We begin with an antibody Fv, modelled against the strands and loops of a DUF1934 domain-containing protein from Bacillaceae.

Here is the target: MNGHEAGIPVRLMMETVIENGQQRDVHKATAPGIIYRKKDATFLKYTEVIEEAGSVNNVIKITNEGIVILRGGSVSMRQKFLIGQTTEGMYDTPYGQLWMETTTHKMNFRYNQQRNEGDLLLRYNLVLQGEDTGTFTIKMNFQEA

And here is our starting design: VH: QVQLQESGPGLVKPSETLSLTCTVSGFSVSKYDLHWVRQAPGKGLEWLGVILPGGPTFYNTPFTSRLTISVDTSKNQFSLKLSSVTAADTAVYYCARADNYIILHWGQGTLVTVSS VL: EIVLTQSPDFQSVTPKEKVTITCRASQSVEDKLHWYQQKPDQSPKLLIKHASTRLSGIPSRFSGSGSGTDFTLTINSLEAEDAATYYCQQLYGSPLTFGQGTKLEIK

This is the structural model for those sequences.
Amino acid sequence: MNGHEAGIPVRLMMETVIENGQQRDVHKATAPGIIYRKKDATFLKYTEVIEEAGSVNNVIKITNEGIVILRGGSVSMRQKFLIGQTTEGMYDTPYGQLWMETTTHKMNFRYNQQRNEGDLLLRYNLVLQGEDTGTFTIKMNFQEA
Amino acid sequence: QVQLQESGPGLVKPSETLSLTCTVSGFSVSKYDLHWVRQAPGKGLEWLGVILPGGPTFYNTPFTSRLTISVDTSKNQFSLKLSSVTAADTAVYYCARADNYIILHWGQGTLVTVSS
Amino acid sequence: EIVLTQSPDFQSVTPKEKVTITCRASQSVEDKLHWYQQKPDQSPKLLIKHASTRLSGIPSRFSGSGSGTDFTLTINSLEAEDAATYYCQQLYGSPLTFGQGTKLEIK
Repeated sequence: MNGHEAGIPVRLMMETVIENGQQRDVHKATAPGIIYRKKDATFLKYTEVIEEAGSVNNVIKITNEGIVILRGGSVSMRQKFLIGQTTEGMYDTPYGQLWMETTTHKMNFRYNQQRNEGDLLLRYNLVLQGEDTGTFTIKMNFQEA
Repeated sequence: QVQLQESGPGLVKPSETLSLTCTVSGFSVSKYDLHWVRQAPGKGLEWLGVILPGGPTFYNTPFTSRLTISVDTSKNQFSLKLSSVTAADTAVYYCARADNYIILHWGQGTLVTVSS
Repeated sequence: EIVLTQSPDFQSVTPKEKVTITCRASQSVEDKLHWYQQKPDQSPKLLIKHASTRLSGIPSRFSGSGSGTDFTLTINSLEAEDAATYYCQQLYGSPLTFGQGTKLEIK
């Protein structure tokens, strides 16, 4: 092994529900991805392709302590989730930096390693630059491709 | 069909506030980066600012004290307010939508003249 | 602020000729440089994104090249309908800036 870790191809099905006051938005997507384990962490990687605008790389790191979501490409973002806590983050965009506060309400990850399938649930409130942007619920299912 | 349309008064007196509304169709104002760009007669394009999903704004440096961009999700509109205008603020004003940091969809533009 | 300087400011050209417009950035913008066409009394239209990627529906006579600080828009075999003002634009860093424009007229 030359230090390279190969992942297992998976198919992801994702749903994000955003609730802000009386507004409720639902986003659904599917994407190919890769799941791999490294020491005490599980990593889930996928790329979102936005028509005419480019792509955004996503890495979800899951540990016993919490979850970290990294986005890279046109932006640089690190968002940390610790159950029952408010964590700070930074979202670097071409327009400038955004200060983030994430308050995690629900966090659950289930991975059947024998079948290479599972699911992820995150529910959190997001404050950007001091403004409450709503409550986010992310549901993700993955299975071996 | 993604469409954007500017509306507002075509004439504004000096020292008053220029106020424009962009009405959109084919998408939700809450989901995209929304820009205002202007063009003085016979001149080039000048970026004014952007509002992001969730409400954060970024303004071009000369406008930080005078410019407000806001969203009204119930009407599917976003707006521009530019206070303390002078003749130098006479321009065609464009609203626009960006996809992944690239401005792709433009309104038709509306001329605003600042004159006594 | 990242300044974009276009050359030339104005050019009167014969149909079927090749036209080259340059855009120089005051600092590297990597490939975050885009080209817009604006015909008289119209809003701008995106032609080329990320220095060299032509949008769907844009004629193949338009091409873009460059990276970092030096960029070129090329029109191979100019058509009468290409009479317009052309702008480069960057969003590598805030504020978003445009070049001053290059006006093309047909002889």

Every structure and binding change we discuss is computed, not measured. H: and L: mark the binder's heavy and light chains, target residues have no prefix, and numbering runs sequentially along each chain.

Both chains surround target Tyr95, with H:Asp33 and H:His35 hydrogen bonding to it. CDR-H3 lies against Ile50, Glu52 and Ala53, while CDR-H1 reaches Asp25 and His27. Each mutant builds on the best design so far, our baseline.

## Mutant 1

We make H:Asp99Gly and L:Ser94Arg. The aspartate grazes Glu51 and Ala53; the serine hydrogen bonds with the Pro94 and Tyr95 backbone. Predicted affinity stays at about the baseline level. Arginine gains a salt bridge to Asp92 while glycine loses contact, so the effects may cancel.

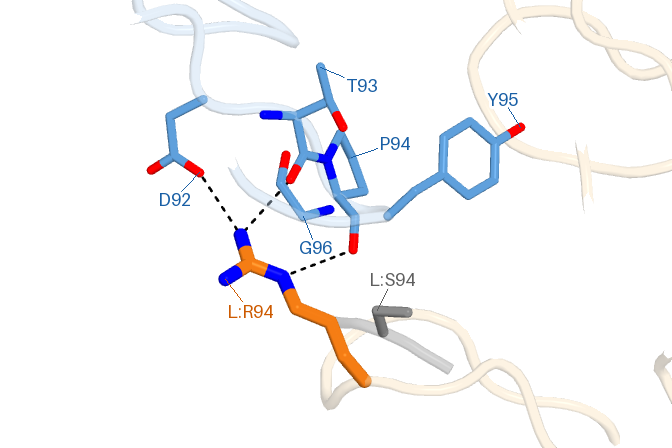
L:Ser94Arg sits beside Asp92, Pro94 and Tyr95, with the old side chain gray, the new orange and target residues blue. Only one of the repeated predictions is pictured each time, with dashes for its possible hydrogen bonds; the description keeps to bonds found in a majority of the models.

## Mutant 2

H:His35Tyr and H:Val50Phe change two residues resting against Tyr95. The modelled interface is far less stable, and no reliable pose emerges. Perhaps the two larger side chains together crowd Tyr95.

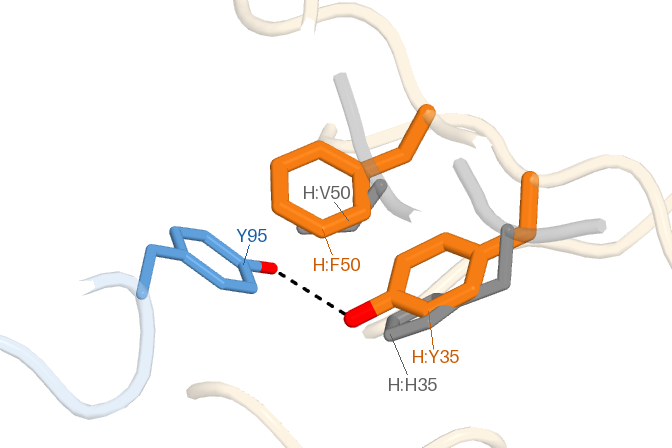
H:His35Tyr and H:Val50Phe appear with target Tyr95.

## Mutant 3

Next come H:Phe58Tyr and H:Asn100Phe. The original phenylalanine touches Tyr95, Gly96 and Leu98; the asparagine touches Ile50 and hydrogen bonds to Ala53's backbone. Carrying both, the design is expected to bind more weakly than the baseline. Tyrosine adds a bond to Gln97's backbone, but the Ala53 bond disappears and H:Pro56 leaves Leu128, possibly outweighing that gain.

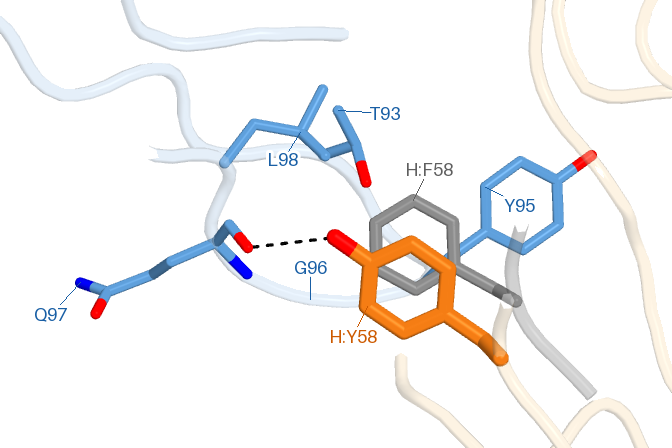
H:Phe58Tyr appears with target Tyr95, Gln97 and Leu98.

## Mutant 4

H:Asp33Tyr replaces a hydrogen-bond partner of Tyr95, and L:Leu55Val a leucine brushing Glu52. Predicted affinity falls below the baseline. Tyrosine rests against Glu52 and Tyr95 without that bond, and valine makes no lasting contact. The missing bond may matter, though several neighbouring contacts also shift.

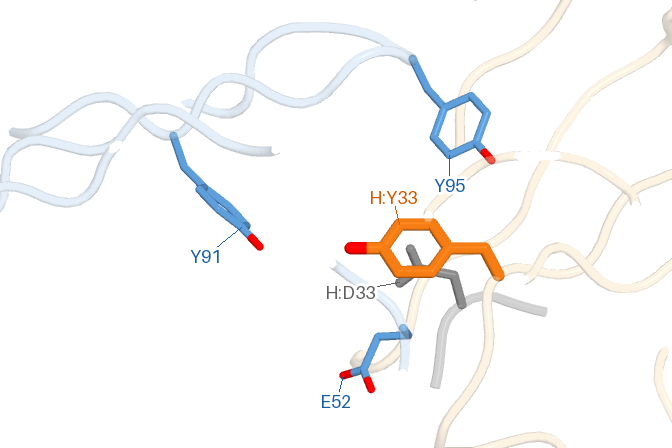
H:Asp33Tyr appears with target Glu52, Tyr91 and Tyr95.

## Mutant 5

Consider L:Leu55Phe and L:Gly93Lys, at positions that skim Glu52 and Pro94, respectively. The computed interface is about as stable as before. Both replacements stay peripheral, which probably explains why.

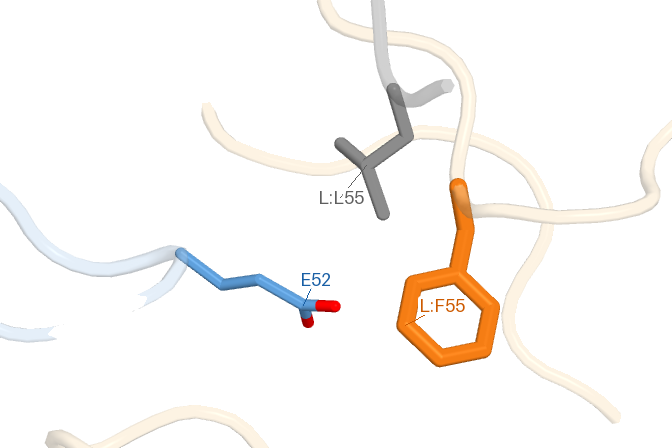
L:Leu55Phe appears with target Glu52.

## Mutant 6

Still on the starting design, we try H:Asn100Leu and H:Tyr101Phe. The asparagine meets Ile50 and Ala53; the tyrosine meets Ser74, Val75 and Thr93 through Tyr95. With these, we have a stronger predicted binder, and it becomes the baseline.

Leucine gives up a hydrogen bond but additionally reaches Gly54 and Val56, while phenylalanine keeps the ring's contacts. This largely nonpolar patch seems to suit hydrophobic side chains, though we cannot credit either mutation alone.

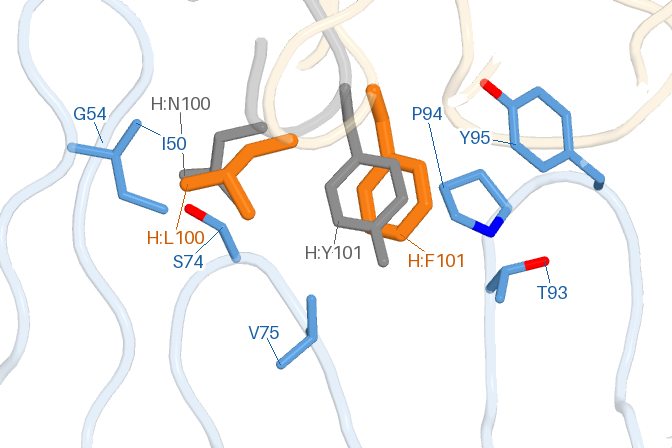
H:Asn100Leu and H:Tyr101Phe appear with target Ile50, Gly54, Val75 and Tyr95.

## Mutant 7

H:Phe58Arg replaces the ring against Tyr95, Gly96 and Leu98, and L:Ser94Thr alters a neighbour of Pro94 and Tyr95. Predicted affinity is roughly retained, and the baseline stands. Threonine keeps serine's contacts; arginine trades packing for a hydrogen bond to Tyr95's backbone, perhaps an even exchange.

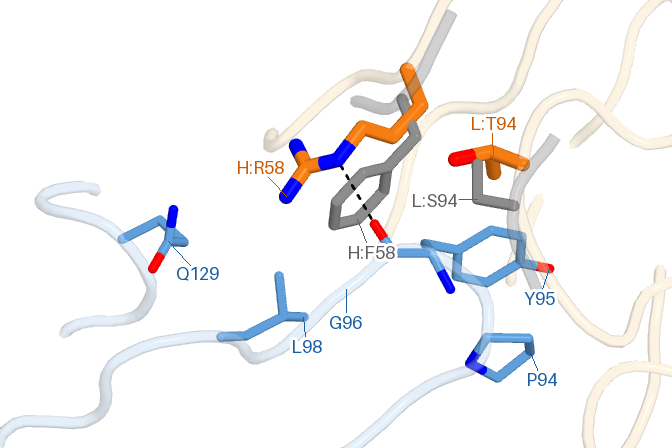
H:Phe58Arg and L:Ser94Thr appear with target Pro94, Tyr95 and Leu98.

## Mutant 8

Now take H:Pro56Val and L:Ser94Ile. Proline touches Leu98 and Leu128; serine touches Pro94 and Tyr95. The modelled interface is more stable, so both mutations carry forward.

Valine lies against Leu128 and Glu131. Isoleucine keeps the backbone bond to Pro94 and offers Tyr95 a more hydrophobic neighbour. Better packing may be responsible, even though H:His35 loses its hold on Tyr95.

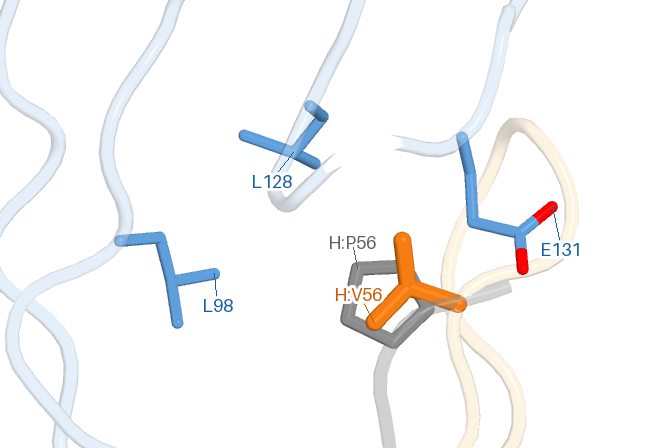
H:Pro56Val appears with target Leu98, Leu128 and Glu131.

## Mutant 9

H:Asp33Thr changes the aspartate bonded to Tyr95, and H:Phe58Ile the ring against Tyr95 and Leu98. Carrying these, the design is predicted to bind far more weakly. Its placement is uncertain, but disturbing two supports for Tyr95 may be too much.

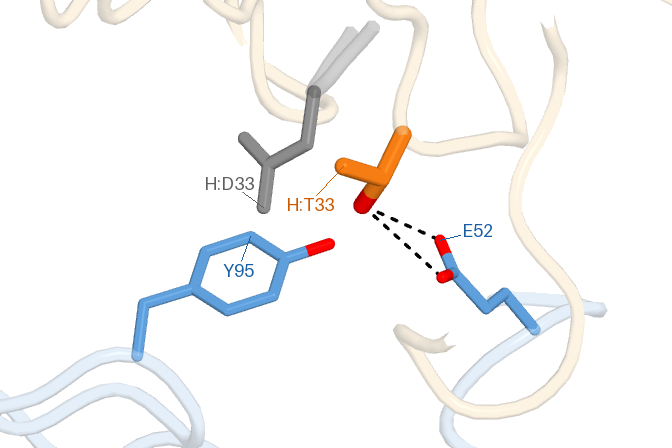
H:Asp33Thr appears with target Glu52 and Tyr95.

## Mutant 10

H:Asp33Tyr revisits that Tyr95 partner, alongside H:Val56Ile at the contact with Leu128 and Glu131. Predicted affinity drops far below the baseline, with no dependable pose. Losing the aspartate is again a suspect, although it is not isolated.

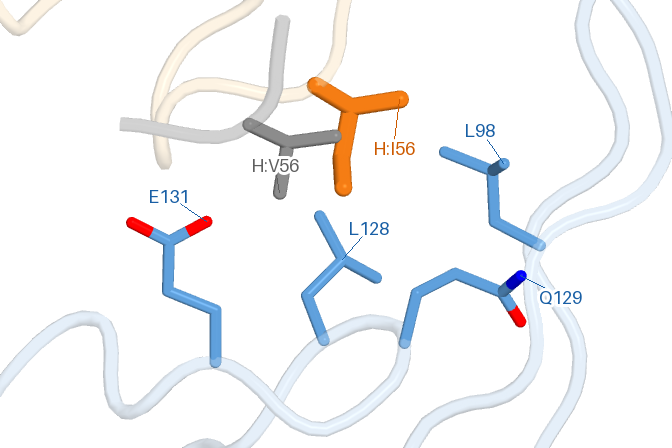
H:Val56Ile appears with target Leu128, Gln129 and Glu131.

## Mutant 11

H:His35Trp and L:Gly93Ala replace residues that now only graze Tyr95 and Pro94, respectively. Modelled stability is about unchanged, so we keep the baseline. Tryptophan packs against Tyr95 and hydrogen bonds to it, but contacts lost by L:Lys49 and L:Leu91 may offset this. Apparently a large ring can fit here.

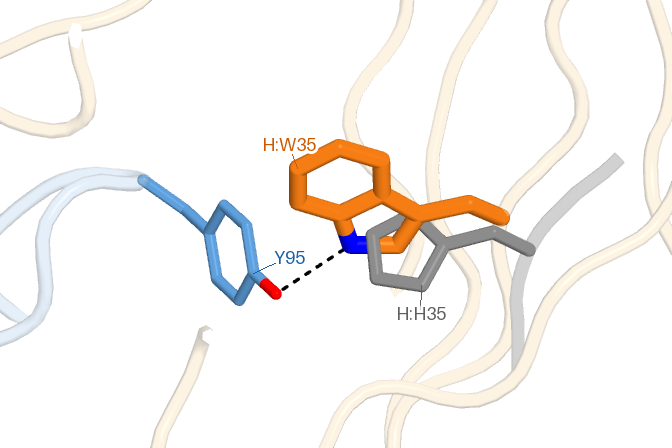
H:His35Trp appears with target Tyr95.

## Mutant 12

We pair H:Leu104Thr with L:Gly93Lys. Leucine rests on Glu52 and Ala53; glycine skims Pro94. This mutant is expected to bind more weakly than the baseline. Threonine scarcely reaches Glu52, lysine stays peripheral, and L:Leu91 leaves Tyr95. Since mutant 5 tolerates this lysine, lost leucine packing is the likelier cause.

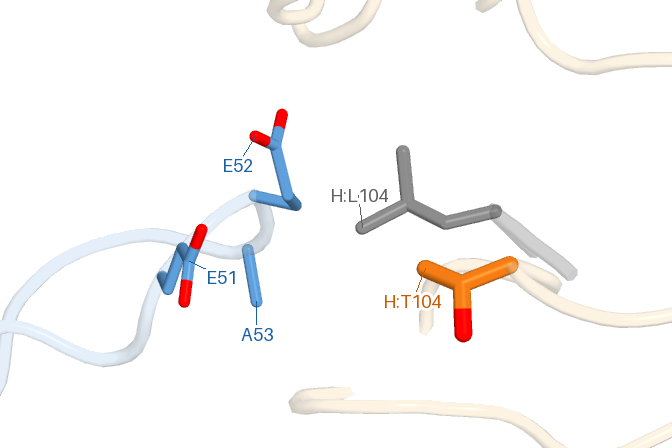
H:Leu104Thr appears with target Glu51, Glu52 and Ala53.

## Mutant 13

H:Phe101Tyr adds a hydroxyl to the ring touching Val75, Tyr91 and Thr93 through Tyr95, while H:Leu104Tyr changes the contact with Glu52 and Ala53. Computed affinity falls sharply. H:Tyr104 bonds to the Glu52 and Ala53 backbone, but H:Tyr101 loses Val75 and Tyr91, and neighbouring contacts loosen. The new bonds seemingly cannot replace that packing.

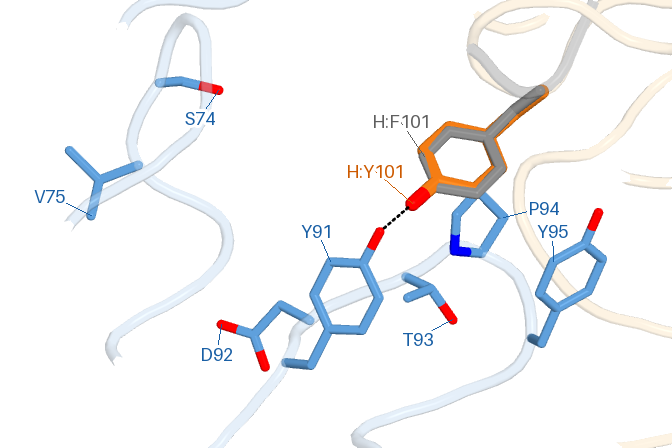
H:Phe101Tyr appears with target Val75, Tyr91 and Tyr95.

## Mutant 14

H:Asp33Tyr and H:Leu104Phe put rings where aspartate bonds to Tyr95 and leucine meets Glu52 and Ala53. The predicted interface is far less stable. Without a trustworthy pose, we can only suspect a lost hydrogen bond and excess bulk.

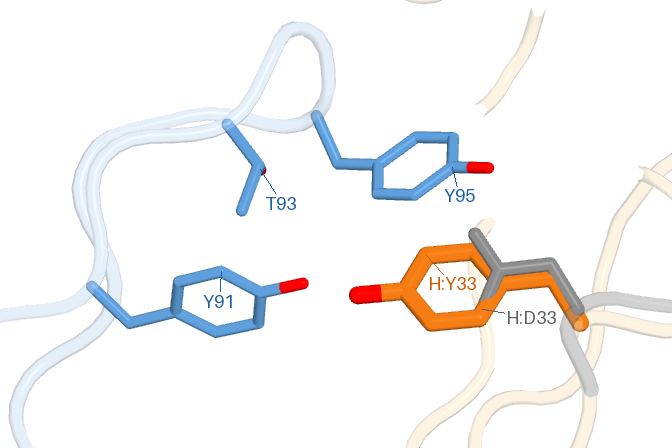
H:Asp33Tyr, overlaid on the baseline's pose, appears with target Tyr91, Thr93 and Tyr95.

## Mutant 15

H:Phe101Tyr returns at the ring between Val75, Tyr91 and Tyr95, with H:Leu104Ile beside Glu52 and Ala53. Together they give a weaker predicted binder. Isoleucine keeps leucine's partners, and tyrosine hydrogen bonds to Tyr91 instead of packing against it. Burying a hydroxyl or changing the branching could be costly; the contacts do not settle it.

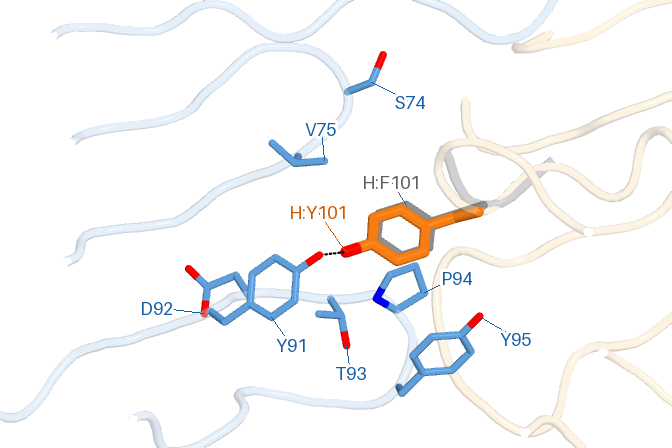
H:Phe101Tyr appears with target Val75, Tyr91 and Pro94.

## Mutant 16

H:Asp99Glu lengthens a residue grazing Ile50 and Ala53, and H:Leu104Thr shortens one against Glu52 and Ala53. Predicted affinity is greatly diminished. Glutamate gains packing and bonds to the target backbone, but approaches negatively charged Glu51, while threonine loses Ala53. Repulsion and looser packing may both contribute.

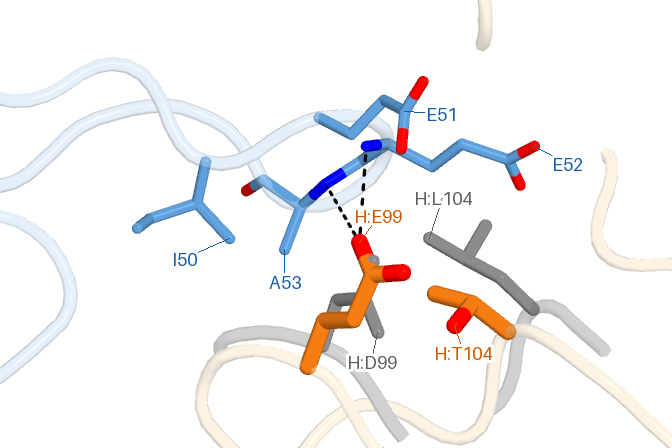
H:Asp99Glu and H:Leu104Thr appear with target Ile50 through Ala53.

## Mutant 17

Here we make H:Ser28Arg and H:Leu52Ile. Serine hydrogen bonds to Asp25, and leucine touches Tyr95. The computed interface is more stable, and we keep both. Arginine forms a salt bridge with Asp25 and lies against His27, while isoleucine stays on Tyr95. Charge pairing is a plausible explanation, but the two mutations are not tested separately.

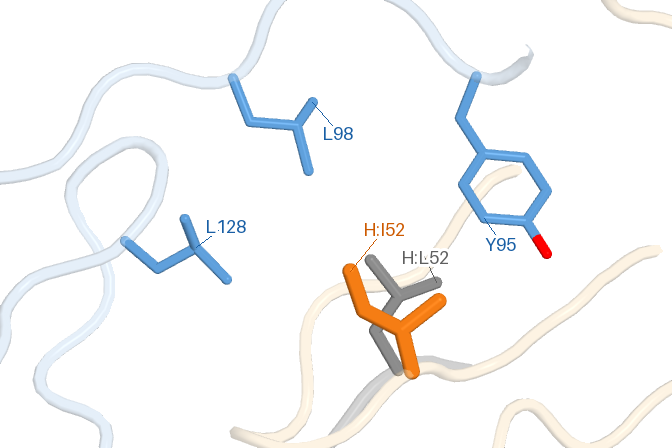
H:Leu52Ile appears with target Tyr95, Leu98 and Leu128.

## What this target wants

Our best design carries H:Ser28Arg, H:Leu52Ile, H:Pro56Val, H:Asn100Leu, H:Tyr101Phe and L:Ser94Ile, and is predicted to bind far better than the start.

Here is its sequence: VH: QVQLQESGPGLVKPSETLSLTCTVSGFRVSKYDLHWVRQAPGKGLEWLGVIIPGGVTFYNTPFTSRLTISVDTSKNQFSLKLSSVTAADTAVYYCARADLFIILHWGQGTLVTVSS VL: EIVLTQSPDFQSVTPKEKVTITCRASQSVEDKLHWYQQKPDQSPKLLIKHASTRLSGIPSRFSGSGSGTDFTLTINSLEAEDAATYYCQQLYGIPLTFGQGTKLEIK

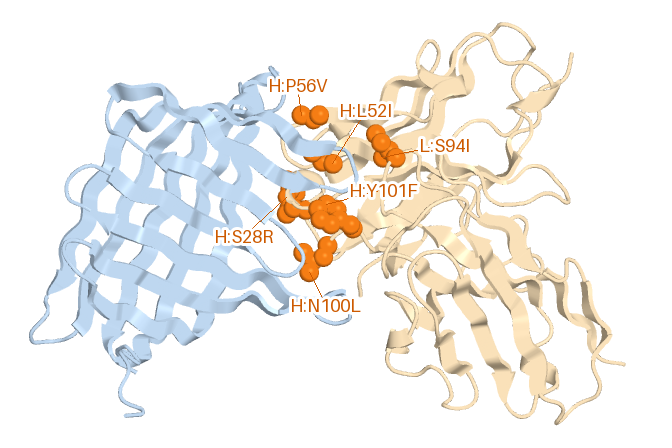
The whole complex shows the target in pale blue, the binder in pale orange and the mutated side chains as orange spheres.

The predictions favor a hydrophobic enclosure for target Tyr95, built from H:Val50, H:Ile52, H:Phe58, H:Phe101, L:Leu91 and L:Ile94, with H:Asp33 supplying a hydrogen bond. They also favor nonpolar side chains in CDR-H3: H:Leu100 against Ile50 and Val56, H:Phe101 against Val75 and Tyr91, and H:Leu104 against Glu52. Farther out, they favor compact H:Val56 beside Leu128 and positive H:Arg28 beside Asp25.

Because the mutations come in pairs, these preferences are inferences. Still, every mutant replacing H:Asp33 or H:Leu104 is predicted to bind worse. The predictions also argue against pushing negative charge toward Glu51, enlarging H:His35 and H:Val50 together, or giving up CDR-H3 packing for extra hydrogen bonds.